Working Through a Minibinder Interface, One Mutation at a Time

The surface in question is a patch of exposed strands edged by loops, and a small helical protein lies across it. The target is the transcobalamin-like C-terminal domain-containing protein from Streptococcus; the binder is a 66-residue minibinder. Every structure and every verdict on binding given here is computed, and none has been measured in a laboratory.

Target sequence: MKKMLKPVILASSLFLLAACAKDDANKKPEADEVKVTVSVKPEGEKADKKEVIVDQDDSVLEALDEAFDVEDDNGFVTEIEGHKQDPAKNLYWMYKVNGKMANKGAEENIVKDGDKIEFYQEVSN
Starting binder sequence: SFYVSEEYRREIIRILEKFYSPQVVVQFRNPRMINRFANYLIAKRGEKLYDEDVKDAFDRFIEELQ

Here is the predicted structure of the unmutated complex.
Amino acid sequence: MKKMLKPVILASSLFLLAACAKDDANKKPEADEVKVTVSVKPEGEKADKKEVIVDQDDSVLEALDEAFDVEDDNGFVTEIEGHKQDPAKNLYWMYKVNGKMANKGAEENIVKDGDKIEFYQEVSN
Amino acid sequence: SFYVSEEYRREIIRILEKFYSPQVVVQFRNPRMINRFANYLIAKRGEKLYDEDVKDAFDRFIEELQ
Repeated sequence: MKKMLKPVILASSLFLLAACAKDDANKKPEADEVKVTVSVKPEGEKADKKEVIVDQDDSVLEALDEAFDVEDDNGFVTEIEGHKQDPAKNLYWMYKVNGKMANKGAEENIVKDGDKIEFYQEVSN
Repeated sequence: SFYVSEEYRREIIRILEKFYSPQVVVQFRNPRMINRFANYLIAKRGEKLYDEDVKDAFDRFIEELQ
């Protein structure tokens, strides 16, 4: 809807209808954009991973929301793709960037080109 | 594996909440994680809790944990 169709170089020229909706995944970022990988691993489930292009000053939270259906409470992620936190079990969404724990909240952490962002549910007790 | 008291762990959490978002601090409500940090902190700074010592040690601990 709000995605500007980036210069489509090649891939979609051969595939007319449904493939056009997915061409954004194959495009190169513009000069003020970055490409990142976002994975989401709900408790007890396999991770689902997507590549997204976002603005160079976007946060981890914005990259997550571009890739998946996210709910947050004032920047604290509470639900991804229908998988809610569960405070009674101390089950919360946590995240790493490039395999490293962050010392910033997801809304405060600005993405870099090539970042590998991983959100996962874990019992915090 | 030295165990610190629950009261000591709660005080460390309270201090961390002054400097870090809830998203960061929630990872350390796990007793094993907070106890690891507490032992690290005591070894580096002693057992008295000062806000600046806790903050500085936490930043370094996060770096070294990776």

The target's strands offer aromatic and greasy side chains, among them Phe76, Tyr92, Trp93, Met94 and Tyr95. Around them run loops: Lys100 to Gly105 on one side, with Met101 prominent, and Ser124 and Asn125 on another. Strand edges and loops also expose backbone groups that can take part in hydrogen bonds. The binder meets this surface mainly with helix 2 (Pro22 to Phe28), helped by the loop before it, the turn into helix 3, and the end of helix 4 with its C-terminal tail. In each problem below, one or more mutations are made to the working design, which is replaced only when a variant improves on it.

1. Q: Serine 21 to alanine. Ser21 sits in the binder loop just before helix 2, and its side chain hydrogen-bonds to the backbone of the target's Gly105. What happens when the hydroxyl is removed?
A: The variant is less likely to bind, by the model, so the starting design remains the working design. Ala21 has no reliably predicted placement against the target, so its new contacts can't be read. A likely reason is that alanine's side chain cannot form the hydrogen bond that serine makes.

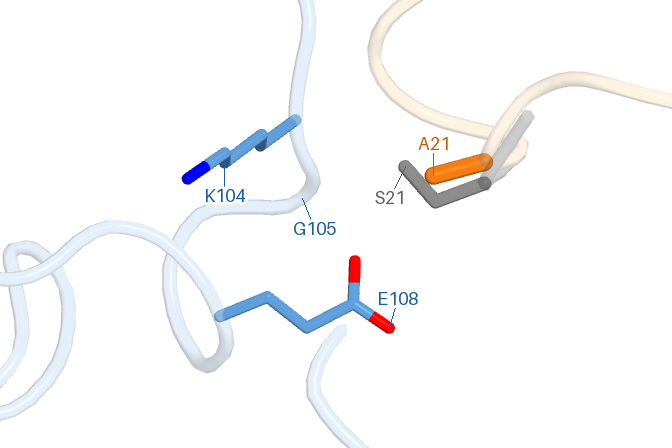
Serine 21 to alanine, with the old side chain gray, the new one orange and target residues Lys104, Gly105 and Glu108 blue. The close-ups each come from a single predicted structure, whose polar contacts are dashed; the text counts only contacts that most of the models share.

2. Q: Leucine 65 to tryptophan. Leu65 lies in the binder's C-terminal tail and rests against the target's Met101. Does a much larger aromatic side chain make more of that neighbour?
A: By the model, the variant is about as likely to bind as before, and the working design stays unchanged. The position of Trp65 is not predicted with confidence, so the contacts do not show whether the added bulk finds a place on the target.

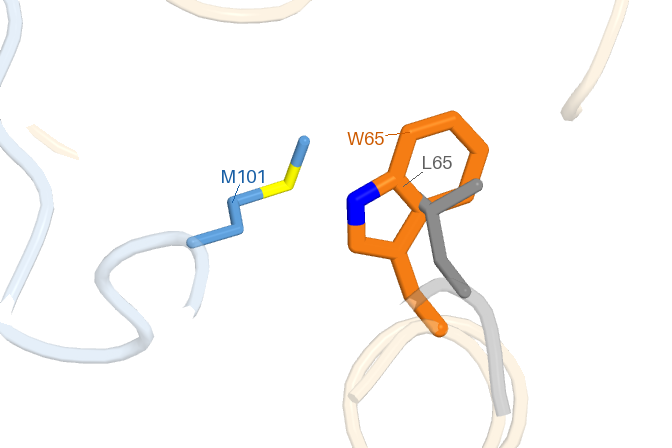
Leucine 65 to tryptophan, shown with target residue Met101.

3. Q: Asparagine 30 to aspartate. Asn30 is in the binder's loop between helices 2 and 3, against the target's Ser124. What does a negative charge of nearly the same size do here?
A: Predicted affinity hardly moves, and the mutation is not kept. Asp30 makes only slight contact with Ser124 and Asn125. The two side chains are close in size, and the new charge gains no clear partner, which may be why little changes.

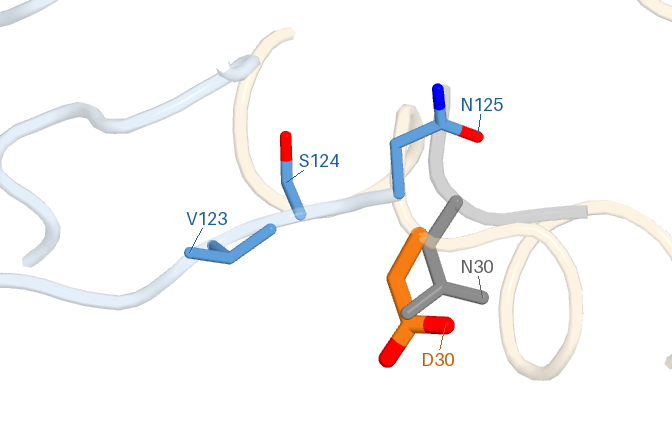
Asparagine 30 to aspartate, shown with target residues Val123, Ser124 and Asn125.

4. Q: Three mutations together: serine 21 to aspartate, arginine 29 to isoleucine, and leucine 65 to valine. Ser21 hydrogen-bonds to the backbone of the target's Gly105, Arg29 near the end of helix 2 lightly touches Ser124, and Leu65 rests on Met101. What is their combined effect?
A: The variant is expected to bind about as well as the working design, which stays in place. Asp21 rests on Gly105 but brings its negative charge near the target's Glu108, an arrangement that is probably unfavorable. Ile29 now lies against Asn90 and Tyr92, Val65 has no lasting contact, and the backbone of the binder's Asn30 gains a hydrogen bond to Ser124. Gains and losses may offset one another, but the separate effects cannot be told apart.

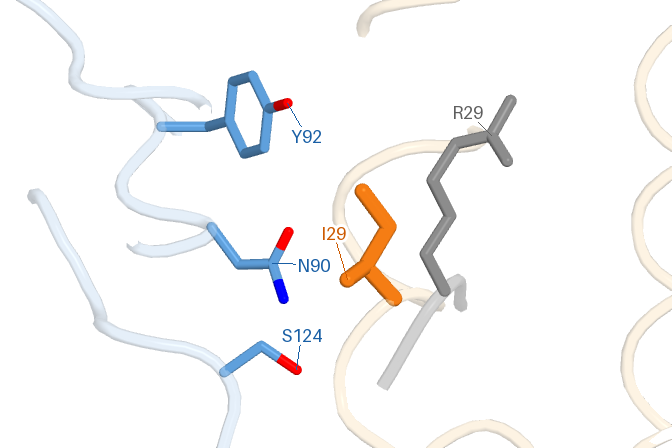
Arginine 29 to isoleucine, shown with target residues Asn90, Tyr92 and Ser124.

5. Q: Methionine 33 to asparagine. Met33 is on helix 3 of the binder, at the margin of the interface, where it only grazes the target's Met101. Is a polar side chain acceptable in its place?
A: This mutation is expected to enhance affinity, and the variant becomes the working design. Asn33 itself still only grazes Met101. Elsewhere, the binder's Gln23 now reaches Gly105 and Ile62 adds Ala102 and Asn103, while Leu65 lets go of Met101. A polar residue may simply suit this thinly covered margin better, though its own contacts do not explain the gain.

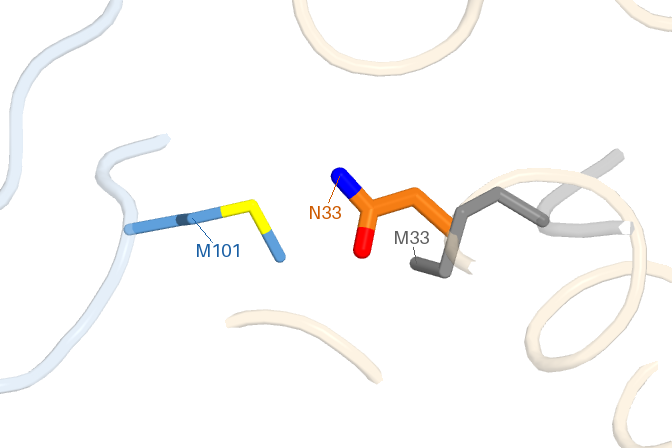
Methionine 33 to asparagine, shown with target residue Met101.

6. Q: Leucine 65 to glutamine. In the working design, Leu65 in the C-terminal tail has no steady contact with the target, while its neighbour Gln66 covers Lys100 and Met101 and hydrogen-bonds to the backbone of Met101. What does an amide side chain do at position 65?
A: The variant is more likely to bind, by the model, and it is carried forward. Gln65 lies against Lys100 and Met101, its side chain hydrogen-bonds to the backbone of Met101, and its own backbone bonds to Lys100. It takes over from Gln66, which gives up its contacts there; the binder's Phe58 also reaches Asn103. The likely advantage is that glutamine can hydrogen-bond through its side chain, whereas leucine cannot.

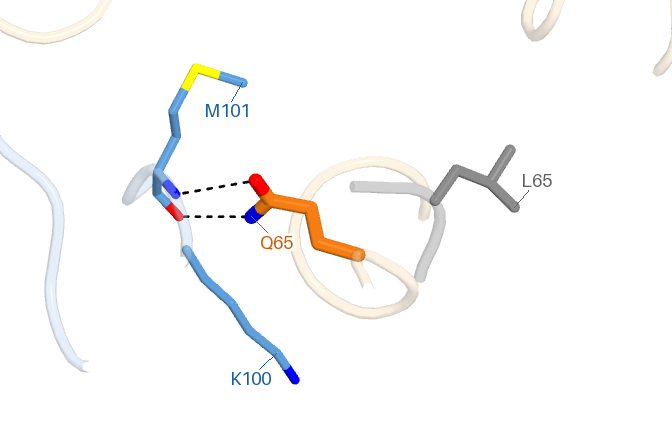
Leucine 65 to glutamine, shown with target residues Lys100 and Met101.

7. Q: Three mutations together: arginine 36 to leucine, lysine 48 to glutamate, and arginine 60 to glutamate. Arg36, on helix 3, brushes the target's Met101; Lys48, in a loop, and Arg60, on helix 4, have no steady contact with the target. Can changes so far from the center of the interface matter?
A: They can, according to the prediction: the trio is expected to enhance affinity and joins the working design. Yet none of the three new side chains holds a steady contact with the target. The mutations make the binder more negative overall, but the contacts do not show why that would help, nor which of the three matters.

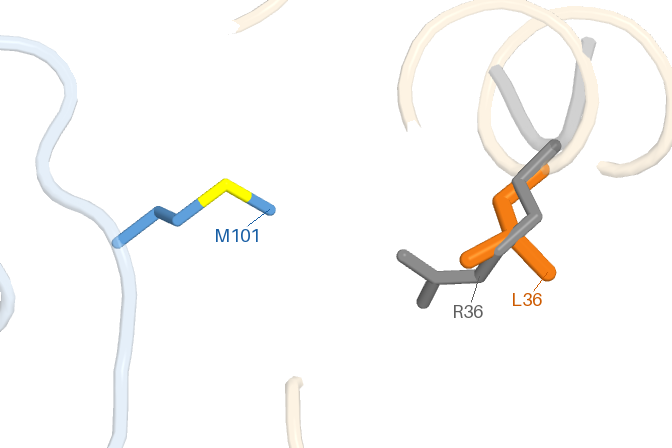
Arginine 36 to leucine, shown with target residue Met101.

8. Q: Isoleucine 62 to valine. Ile62, on helix 4, rests against the target's Met101, Ala102 and Asn103. What does a slightly smaller greasy side chain cost or gain?
A: The model makes this variant less likely to bind, and isoleucine stays. Val62 keeps Ala102 and Asn103 but loses Met101. Valine is one carbon shorter, which probably leaves that methionine less well covered.

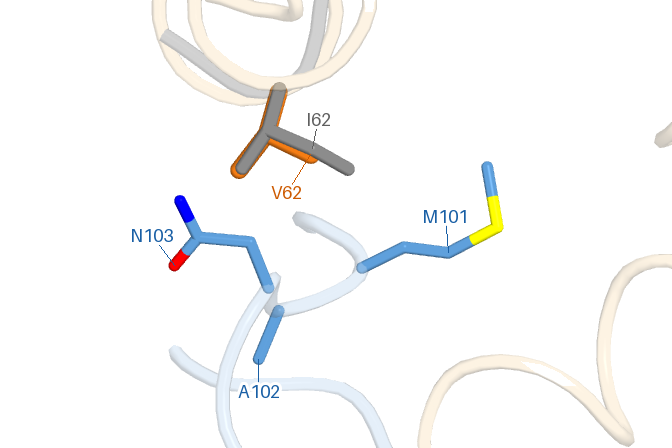
Isoleucine 62 to valine, shown with target residues Met101, Ala102 and Asn103.

9. Q: Arginine 45 to tyrosine. Arg45 is on helix 3 and has no steady contact with the target. Is the position free to change?
A: Not freely, it seems: the mutation is expected to reduce affinity and is dropped. Tyr45 does not touch the target either, but contacts shift elsewhere. The binder's Val24 gains Ala102, Arg29 gains Tyr92, and the side chain of Gln27 trades its hydrogen bond to the backbone of Tyr95 for one to the backbone of Ala102. Tyr20 loses Asn103 and Gln23 loses Gly105. Why a distant residue would cause this is not clear from the contacts.

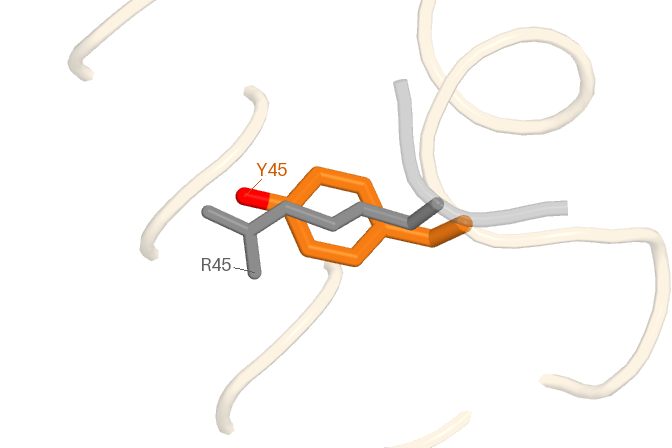
Arginine 45 to tyrosine, with no target residue close enough to be drawn.

10. Q: Arginine 29 to leucine. Arg29, near the end of helix 2, lies against the target's Ser124. What follows when its long charged side chain becomes a greasy one?
A: The variant is far less likely to bind, by the model, and the working design keeps its arginine. Leu29 has no dependable predicted position on the target. Loss of charge alone is not a sufficient explanation, because isoleucine at this position came through the earlier triple mutation with little net change.

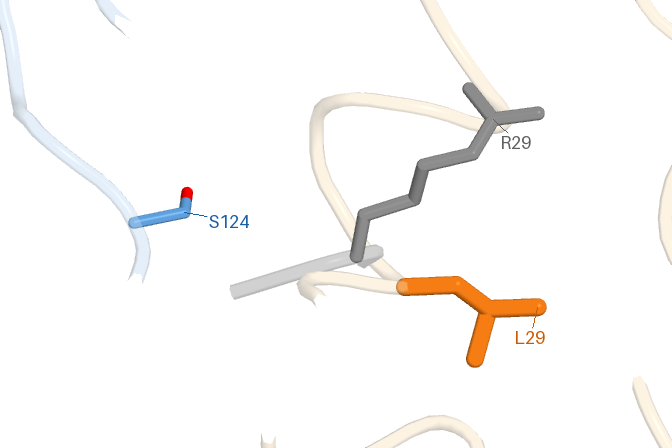
Arginine 29 to leucine, shown with target residue Ser124.

11. Q: Glutamine 23 to valine. Gln23, early in helix 2, touches the target's Phe76, Tyr95 and Gly105, and its side chain hydrogen-bonds to the backbone of Val77 and Trp93. Can a greasy side chain stand in for it?
A: Affinity is expected to fall sharply, and the mutation is rejected. Val23 still covers Phe76 and Tyr95, but both hydrogen bonds and the Gly105 contact are gone. Around it, the binder's Tyr20 and Phe58 lose Asn103, Val26 gains Met94, and Gln27 switches its hydrogen bond from the backbone of Tyr95 to that of Ala102. The likely reason is that valine's side chain cannot hydrogen-bond.

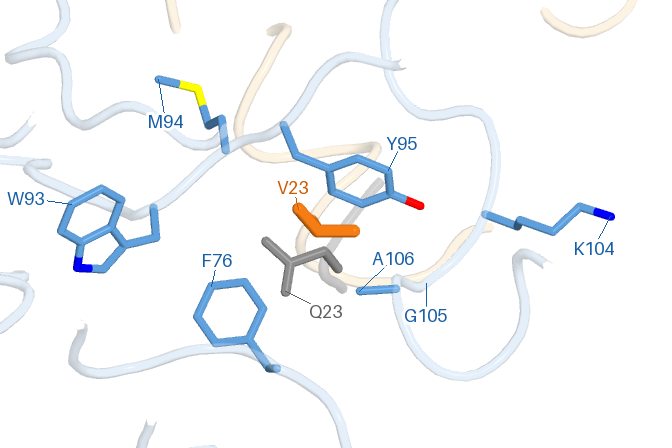
Glutamine 23 to valine, shown with target residues Phe76, Trp93, Met94, Tyr95, Lys104, Gly105 and Ala106.

12. Q: Three mutations together: glutamine 23 to tyrosine, proline 31 to histidine, and arginine 32 to lysine. Gln23 has the contacts just described, Pro31 at the start of helix 3 lies against the target's Asn125, and Arg32 beside it forms a salt bridge with Glu122. How does the set fare?
A: It is far less likely to bind, by the model, and none of it is kept. Tyr23 bonds instead to the backbone of Asp73 and Asn74 and rests on Gly75 and Phe76. His31 stays on Asn125 and adds a hydrogen bond to its backbone, while Lys32 has no steady contact. The binder's Ser21, Pro22 and Tyr20 also lose their holds on Gly105, Phe76 and Asn103. The bulkier tyrosine may push aside contacts nearby, but the blame cannot be divided among the three.

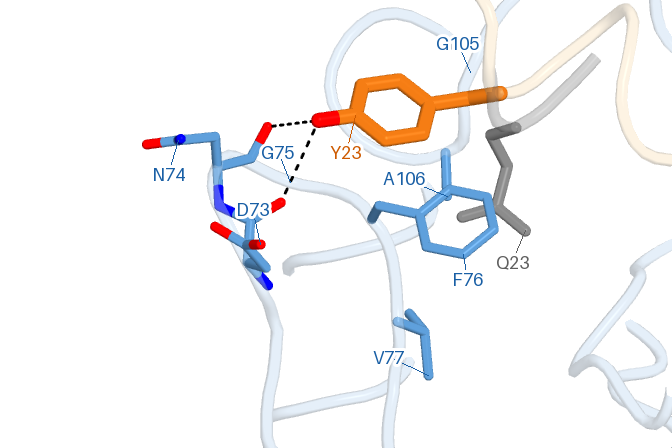
Glutamine 23 to tyrosine, shown with target residues Asp73, Asn74, Gly75, Phe76, Val77, Gly105 and Ala106.

13. Q: Proline 31 to alanine. Pro31 opens helix 3 and lies against the target's Asn125. What does a smaller side chain do at this spot?
A: The mutation is expected to enhance affinity, and the working design now carries Ala31. Contact with Asn125 becomes slight, so the direct contacts do not account for the improvement.

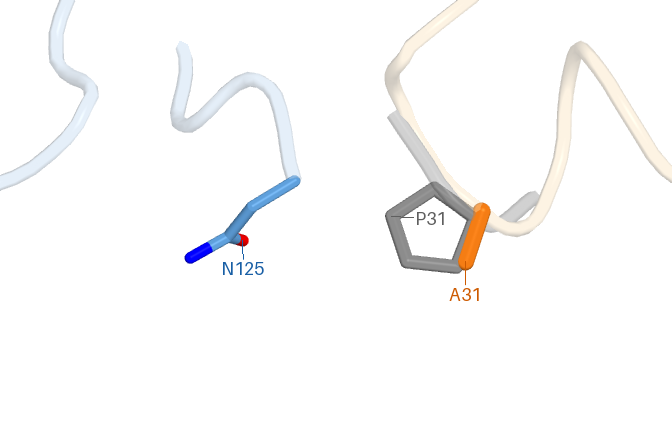
Proline 31 to alanine, shown with target residue Asn125.

14. Q: Arginine 29 to leucine, this time beside Ala31. Arg29 now touches the target's Ser124 and Asn125 only lightly. Does the new setting alter the effect of this mutation?
A: No: the model again makes the variant far less likely to bind, and arginine remains. Leu29 once more lacks a trustworthy predicted placement. The result repeats, but the light contacts of Arg29 do not explain so large a drop.

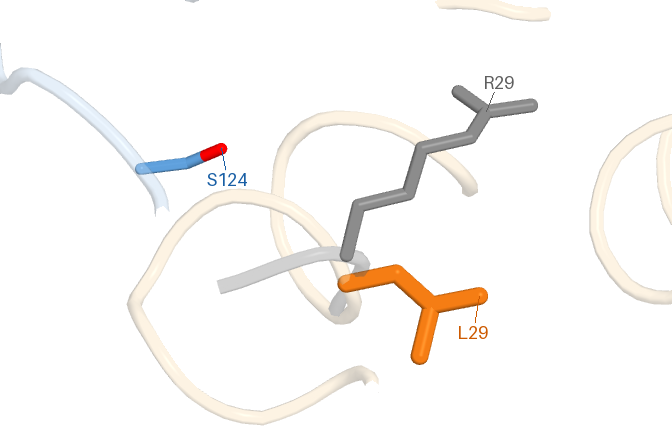
Arginine 29 to leucine in the later working design, shown with target residue Ser124.

15. Q: Isoleucine 34 to leucine. Ile34 is on helix 3 and has no steady contact with the target. Does swapping one greasy residue for another of equal size make a difference?
A: It is expected to reduce affinity, and isoleucine is retained. Leu34 does not reach the target either; the one listed loss is the hydrogen bond from the backbone of the binder's Gln65 to Lys100. The two side chains differ in shape, which may matter within the binder, but the contacts do not settle it.

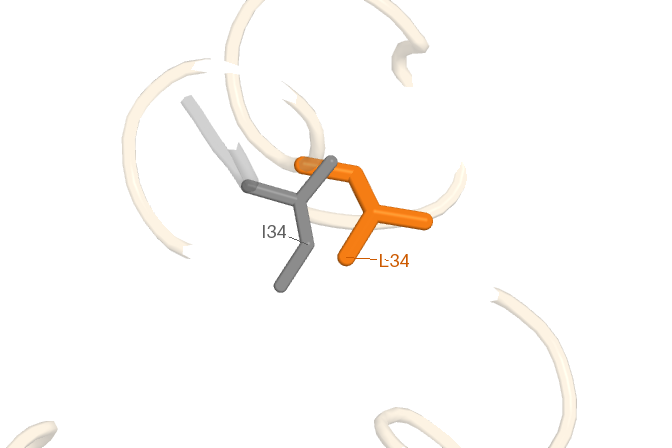
Isoleucine 34 to leucine, with no target residue close enough to be drawn.

16. Q: Aspartate 56 to lysine. Asp56 is on helix 4, without steady contact with the target. What does reversing its charge do?
A: Very little: the variant is about as likely to bind, by the model, and the working design keeps aspartate. Lys56 makes no steady contact either, which fits a position away from the interface.

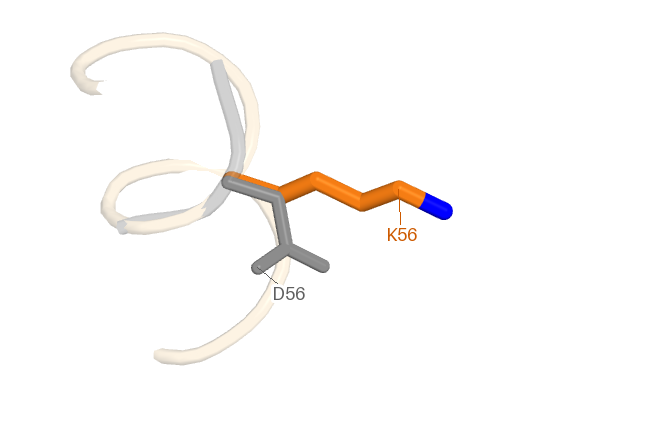
Aspartate 56 to lysine, with no target residue close enough to be drawn.

The best design overall is therefore the working design that carries Ala31, Asn33, Leu36, Glu48, Glu60 and Gln65. It is predicted to be far more likely to bind than the starting design.

Final binder sequence: SFYVSEEYRREIIRILEKFYSPQVVVQFRNARNINLFANYLIAKRGEELYDEDVKDAFDEFIEEQQ

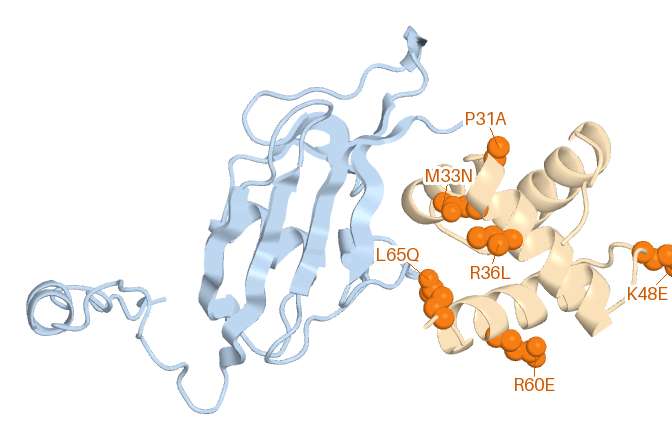
The whole final complex, with the target pale blue, the binder pale orange and the side chains that differ from the start shown as orange spheres.

What does this target want from a binder? The predictions favor a polar side chain that can hydrogen-bond at the two ends of the contact. Ser21 bonds to the backbone of Gly105, and its replacement by alanine is disfavored. Gln65 bonds to the backbone of Met101, where leucine does less well. At position 23, glutamine is favored over valine; tyrosine also fails, though only in company with other mutations. In the final model Gln23 rests on Tyr95 and Gly105, and its earlier hydrogen bonds are no longer listed, so their exact role stays uncertain.

Greasy side chains belong over Met101, Ala102 and Asn103, where Ile62 is favored over the smaller valine. In the final model Val26 covers Phe76 and Tyr92, and Phe28 covers Met101, though neither is tested by mutation. Near Glu122 a positive charge makes sense: Arg32 forms a salt bridge there, but its change to lysine is never tried alone.

At the margins, the predictions favor alanine at 31 and asparagine at 33, for reasons the contacts leave open. Leucine at 29 is best avoided, having failed twice. Finally, absence of contact does not make a position free: changes at 45 and 34 are disfavored, while the one at 56 is neutral.